Student: The target is an ImmA/IrrE family metallo-endopeptidase from Bacillaceae: MIPKQVKVAGLNYVVEEKPYVGINNNKNFLGACDYDQTTIEILENISDERKEEVFVHELTHAIFEAAGYDEQDEEMINRLGKVLNQVLKDNPNMLSERKSPPELETGGETVKAIQKSLLEAERKEARIKGMR

The starting antibody Fv is: VH: DVQLQESGPSLVKPSQTLSLTCSVTGDSVSSQPWSWIRKFPGNRLEYMGFVTPRGKVYYNPSLKSRISITRDTSKNQYYLDLNSVTTEDTATYYCANLRRDYWGQGTLVTVSA VL: DIVLTQSPATLSVTPGNSVSLSCRASQSVSFDLHWYQQKSHESPRLLIKYAYLLESGIPSRFSGSGSGTDFTLSINSVETEDFGMYFCQQKKSYPFTFGGGTKLEIK

The two are predicted to dock like this:
Amino acid sequence: MIPKQVKVAGLNYVVEEKPYVGINNNKNFLGACDYDQTTIEILENISDERKEEVFVHELTHAIFEAAGYDEQDEEMINRLGKVLNQVLKDNPNMLSERKSPPELETGGETVKAIQKSLLEAERKEARIKGMR
Amino acid sequence: DVQLQESGPSLVKPSQTLSLTCSVTGDSVSSQPWSWIRKFPGNRLEYMGFVTPRGKVYYNPSLKSRISITRDTSKNQYYLDLNSVTTEDTATYYCANLRRDYWGQGTLVTVSA
Amino acid sequence: DIVLTQSPATLSVTPGNSVSLSCRASQSVSFDLHWYQQKSHESPRLLIKYAYLLESGIPSRFSGSGSGTDFTLSINSVETEDFGMYFCQQKKSYPFTFGGGTKLEIK
């Protein structure tokens, strides 16, 4: 099950499931990460297990962006994302909470945002990455 | 619990600059994108523009020569400035984050001589 | 700019009956069509995203359908709390645009 939001280096990313995901006028994506809108988009009509893979892939993009990597190798992101997904599934509580139980995406605030970054994708192509 | 509150004058004279403040509570103004939207008499809505977490701005082309959206992270506020207003700019102005469905309550600004 | 034309402009209905609201786009917006409700003295509220996906907390009597240029918001068994304005919005192409709205009022 994927969260509805995730915090990445102080940025609140909303996670949206969509009937289609397009980047730069290309509609053949399973997911996308929009850095300007702090949004992770995931194709709605795929299995839950596939959604988790796509989510971790797009989360990996957001992490690299937050770490200052303006250019990201999609093959590297894909490979890292797959292994990271497995690590997270195999180790669900490896970083023990020191506070209240984590507020999962359903715990308080579900954030919805508009897709205006896609309208500007042509100007911001380097700002959107996605899994095919 | 993110809340948005507009503030500013309710009456502005033609040719002046309309200036509004949106106060954000419950999260940092620098952690999310923020928008301005207005509703004209007769219920037409117009998306005016937004500012990204990095401070980059996107304006509706119909307004781009007159509009400015800025932020003050220390006050946790963002701002709308609309220059050279006419009576056609009379509207209810909303601060918003549409992807998260956050809206302020709206403030009516009347442009009248 | 993509123009969204909503019809009818006003729709009078007796509570308990069902209604359909139309939104037509001047060019394809695929599924990137969203529906908002605005009651008197309130801010807009998202009802339906991406043509048919019901927003969390919205009653199941609301539903959306369509793609491309022709979209419908349906309300089964209208309740007194449903009266107000309904707007469609496209998020396919910047600037995002809204329809002119449909006023749902008691008959």

Tutor: All structures and binding effects here are inferred by computation, not observed.

Student: Numbering each chain sequentially, what does Y to F at heavy position 102 do?

Tutor: It is predicted to diminish binding. Heavy Y102, in CDR-H3, only grazes target V111, yet without its hydroxyl the antibody has no reliable modelled placement. That contact doesn't explain the result. The starting design remains our template, the best design so far.

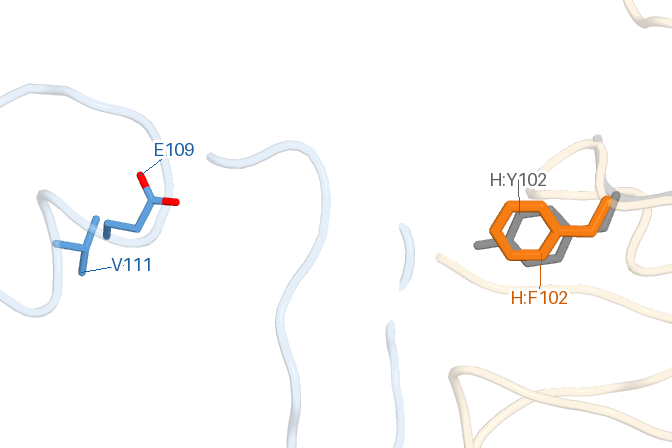
Y to F at heavy position 102 beside target E109 and V111, with the old side chain gray, the new one orange and target residues blue. Dashes in these pictures mark polar contacts in a single prediction; a bond that most other predictions lack is treated as absent in the text.

Student: And T to N at heavy position 52?

Tutor: This variant is a poorer predicted binder, so it is dropped. In CDR-H2, heavy T52 rests against target D36. Asparagine replaces a branched side chain with a longer amide, but the pose is too uncertain to say where it goes.

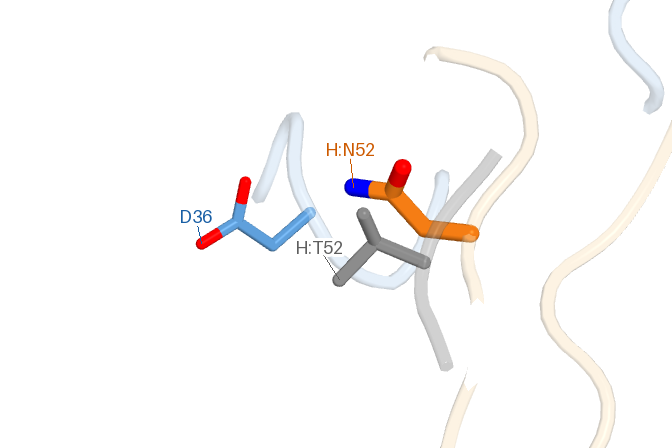
T to N at heavy position 52, with target D36.

Student: What about R to K at heavy position 99?

Tutor: That is predicted to boost binding, and it becomes the template. The CDR-H3 arginine forms salt bridges with target E16 and E41 and lies along target K112 to Q115. Lysine keeps both bridges but leaves that stretch. The pose shifts, and light Y94 gains a hydrogen bond to target Q37. A smaller positive group may satisfy the acidic pair while letting the antibody settle differently.

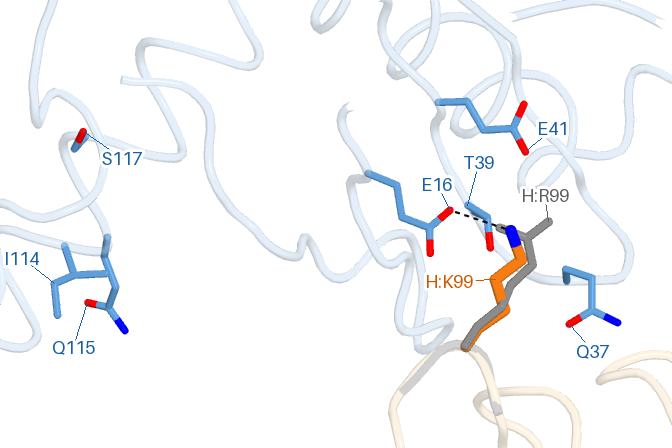
R to K at heavy position 99, with target residues including E16, E41, I114 and Q115.

Student: How does S to G at light position 30 fare?

Tutor: Predicted binding is about unchanged, and the template stays. The CDR-L1 serine touches target Y20, whereas glycine makes no lasting contact. The bond from light Y94 to target Q37 also disappears, suggesting that neither contact is essential.

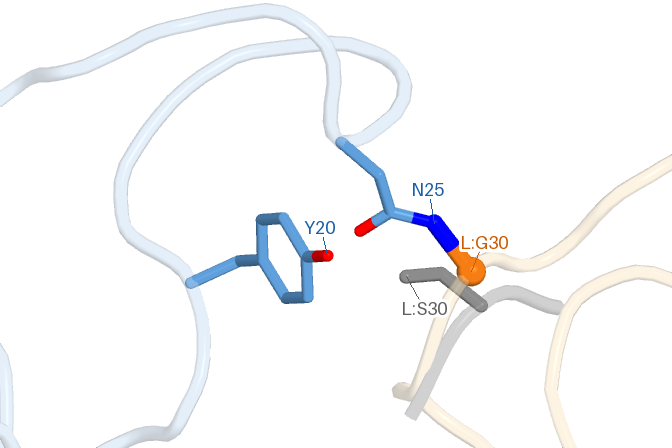
S to G at light position 30, with target Y20 and N25.

Student: What happens with P to F at heavy position 33?

Tutor: It is predicted to destabilize the complex greatly, so proline stays. This CDR-H1 residue sits against target Q37, and the variant has no dependable pose. Phenylalanine may be too bulky, or the loop may need proline's rigidity.

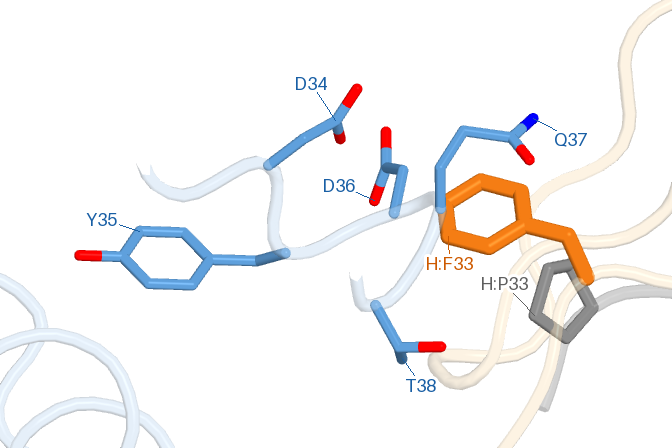
P to F at heavy position 33, overlaid on the template's pose, with target D34 to T38.

Student: Suppose we pair R to F at heavy position 100 with F to W at light position 31?

Tutor: The pair gives a far poorer predicted binder and is discarded. Heavy R100, in CDR-H3, hydrogen-bonds to the backbone of target N12, Q37 and T38 and leans on V14. Light F31, in CDR-L1, meets target P19. The variant cannot be placed with confidence. Phenylalanine's side chain cannot supply arginine's hydrogen bonds, but the larger tryptophan could also be responsible.

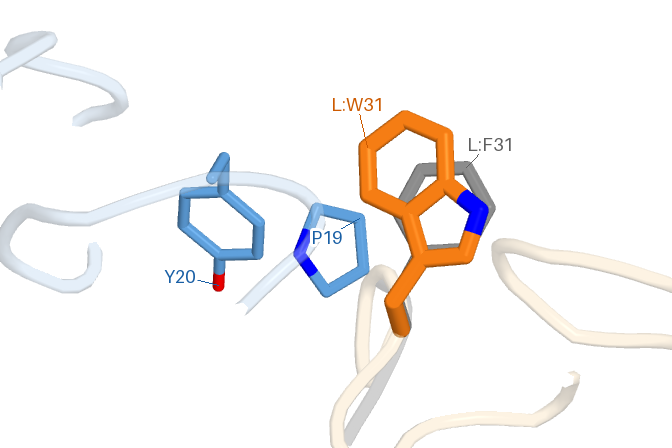
F to W at light position 31, overlaid on the template's pose, with target P19 and Y20.

Student: And K to M at heavy position 56?

Tutor: It is predicted to diminish binding sharply, so lysine remains. Heavy K56, in CDR-H2, only brushes target D36, and methionine leaves the pose unresolved. Losing a positive charge near that aspartate might matter, though so faint a contact hardly explains so large an effect.

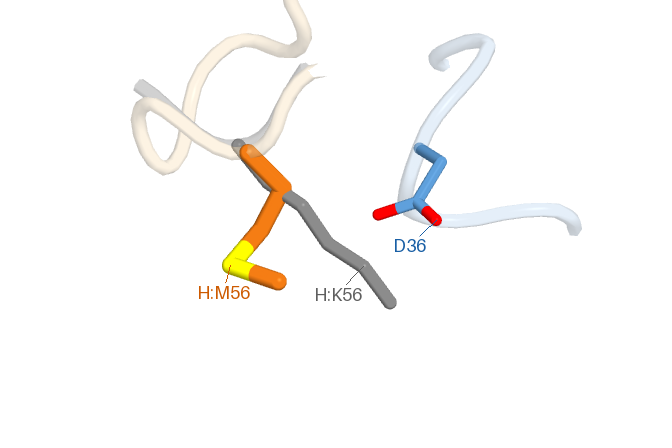
K to M at heavy position 56, overlaid on the template's pose, with target D36.

Student: What does S to A at light position 93 do?

Tutor: It leaves predicted binding much the same and is not adopted. Neither residue at this CDR-L3 position steadily touches the target, which fits a neutral result.

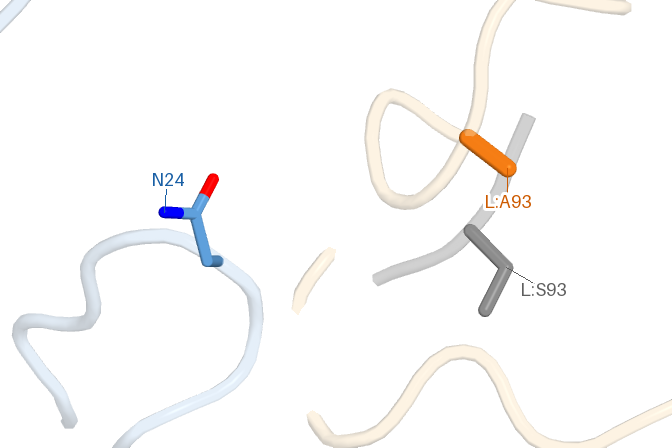
S to A at light position 93, with target N24.

Student: How about three heavy swaps: P to Q at position 33, T to R at position 52 and R to H at position 100?

Tutor: Together they are predicted to destabilize the complex severely, and none is kept. The old residues supply packing against target Q37 and D36, plus heavy R100's bonds to the target backbone. No trustworthy pose emerges to show replacements, and the blame cannot be divided.

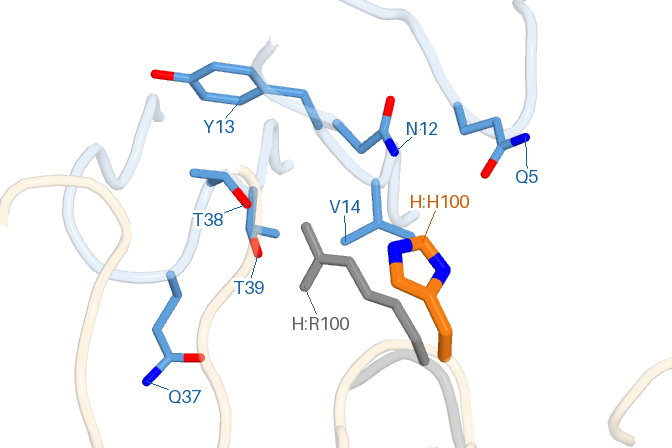
R to H at heavy position 100, overlaid on the template's pose, with target residues including N12, V14, Q37 and T38.

Student: And R to S at heavy position 100 alone?

Tutor: That makes a poorer predicted binder, so the template stands. Its placement is uncertain, but serine is probably too short to span the target backbone groups that arginine reaches, or to cover target V14.

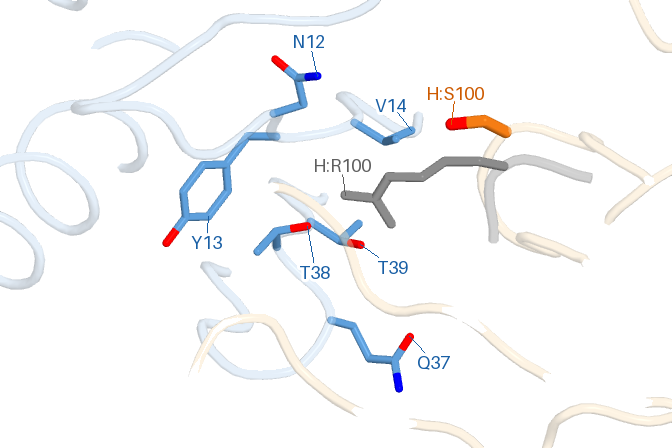
R to S at heavy position 100, with target N12 to V14 and Q37 to T39.

Student: What about S to I at light position 30?

Tutor: This swap is predicted to stabilize the complex and joins the template. Both residues lie against target Y20, but isoleucine offers the ring more nonpolar surface. Serine may contribute little there, which would also explain why glycine is tolerated.

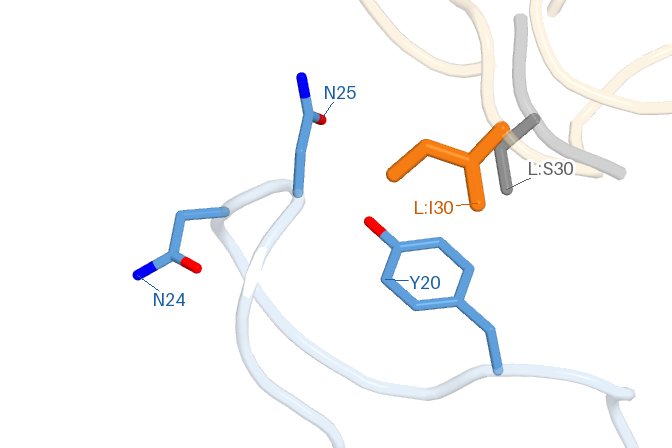
S to I at light position 30, with target Y20, N24 and N25.

Student: What comes of combining T to N at heavy position 52, K to V at light position 91 and F to W at light position 96?

Tutor: The variant is a better predicted binder, and all three carry forward. Heavy N52 keeps the packing against target D36 and adds a hydrogen bond. In CDR-L3, light W96 reaches target Q37 where phenylalanine has no stable contact, while neither residue at light 91 holds one. Heavy F50 moves from target Q37 to D36, heavy K99 moves from target T39 to Q37, and heavy Q32 meets target N12.

Asparagine alone diminishes predicted binding in the starting design, so either its surroundings now suit it or the other swaps outweigh it.

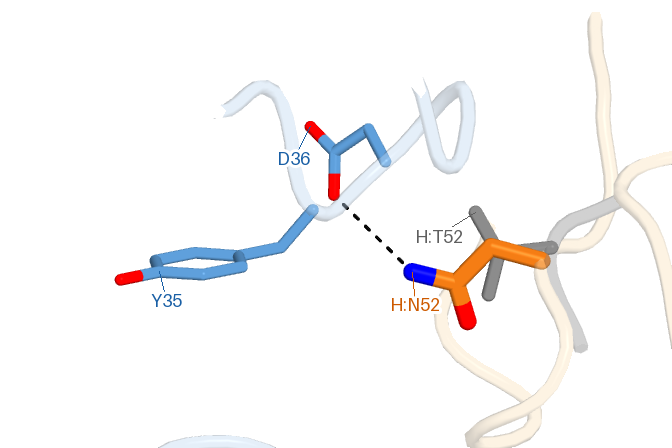
T to N at heavy position 52, with target Y35 and D36.

Student: And S to R at heavy position 31, R to K at heavy position 54 and Y to F at light position 52?

Tutor: That set is predicted to diminish binding and is left out. Heavy S31 shares a backbone hydrogen bond with target N12. Arginine loses it, touches target G10 and brings its charge near the positive target K7. Heavy K54 keeps the salt bridge to target E65 but loses the bond to its backbone. Light F52 still meets target P19 but gives up the packing and hydrogen bond with E44. Heavy Q32 also leaves target N12. Any of these could contribute.

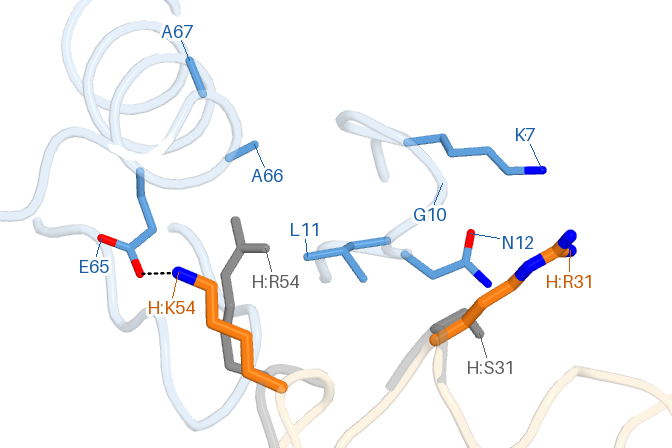
S to R at heavy position 31 and R to K at heavy position 54, with target residues including K7, G10, N12 and E65.

Student: What about L to Q at light position 53 with Y to W at light position 94?

Tutor: They are predicted to boost binding, and both enter the template. In CDR-L2, leucine only skims target E17, P19 and E44, whereas glutamine hydrogen-bonds to E44 and the E17 backbone. Light W94 loses tyrosine's bond to target Q37 and has no steady partner. Heavy Y58 now bonds and packs with target D36 as heavy K56 loses its salt bridge and packing there. Heavy K99 regains target T39, and heavy Q32 loses target N12. Glutamine's amide plausibly suits this polar patch, but neither swap is tested alone.

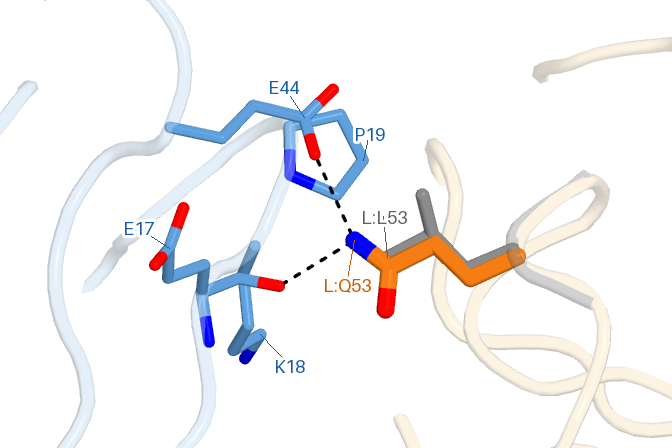
L to Q at light position 53, with the earlier binder overlaid on the new pose beside target E17, K18, P19 and E44.

Student: Which design comes out best overall?

Tutor: This latest template, a far better predicted binder than the start, with a confidently modelled interface: VH: DVQLQESGPSLVKPSQTLSLTCSVTGDSVSSQPWSWIRKFPGNRLEYMGFVNPRGKVYYNPSLKSRISITRDTSKNQYYLDLNSVTTEDTATYYCANLKRDYWGQGTLVTVSA VL: DIVLTQSPATLSVTPGNSVSLSCRASQSVIFDLHWYQQKSHESPRLLIKYAYQLESGIPSRFSGSGSGTDFTLSINSVETEDFGMYFCQQVKSWPWTFGGGTKLEIK

It carries heavy N52 and K99, and light I30, Q53, V91, W94 and W96.

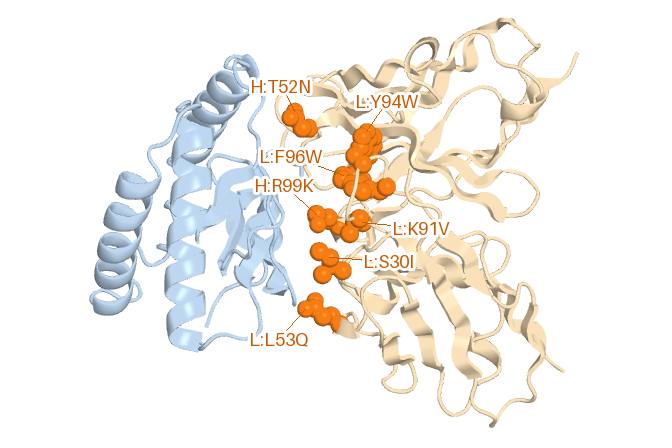
The final complex, with the target pale blue, the binder pale orange and side chains that differ from the start as orange spheres.

Student: So what does this target want from a binder?

Tutor: The predictions favor lysine at heavy 99 facing target E16, a long hydrogen-bonding arginine at heavy 100 beside target V14, and a compact proline at heavy 33 against target Q37. They also favor nonpolar cover for target Y20 and P19, supplied by light I30 and F31.

With support only from combined swaps, they favor hydrogen bonds from light Y52 and Q53 to target E44 and from heavy N52 to target D36, along with heavy R54 at target E65 and light W96's broad ring on target Q37. They argue against bulk at heavy 33, replacing heavy R100 and, more tentatively, positive charge near target K7. Heavy K56 and Y102 also appear worth keeping, however marginal their contacts look.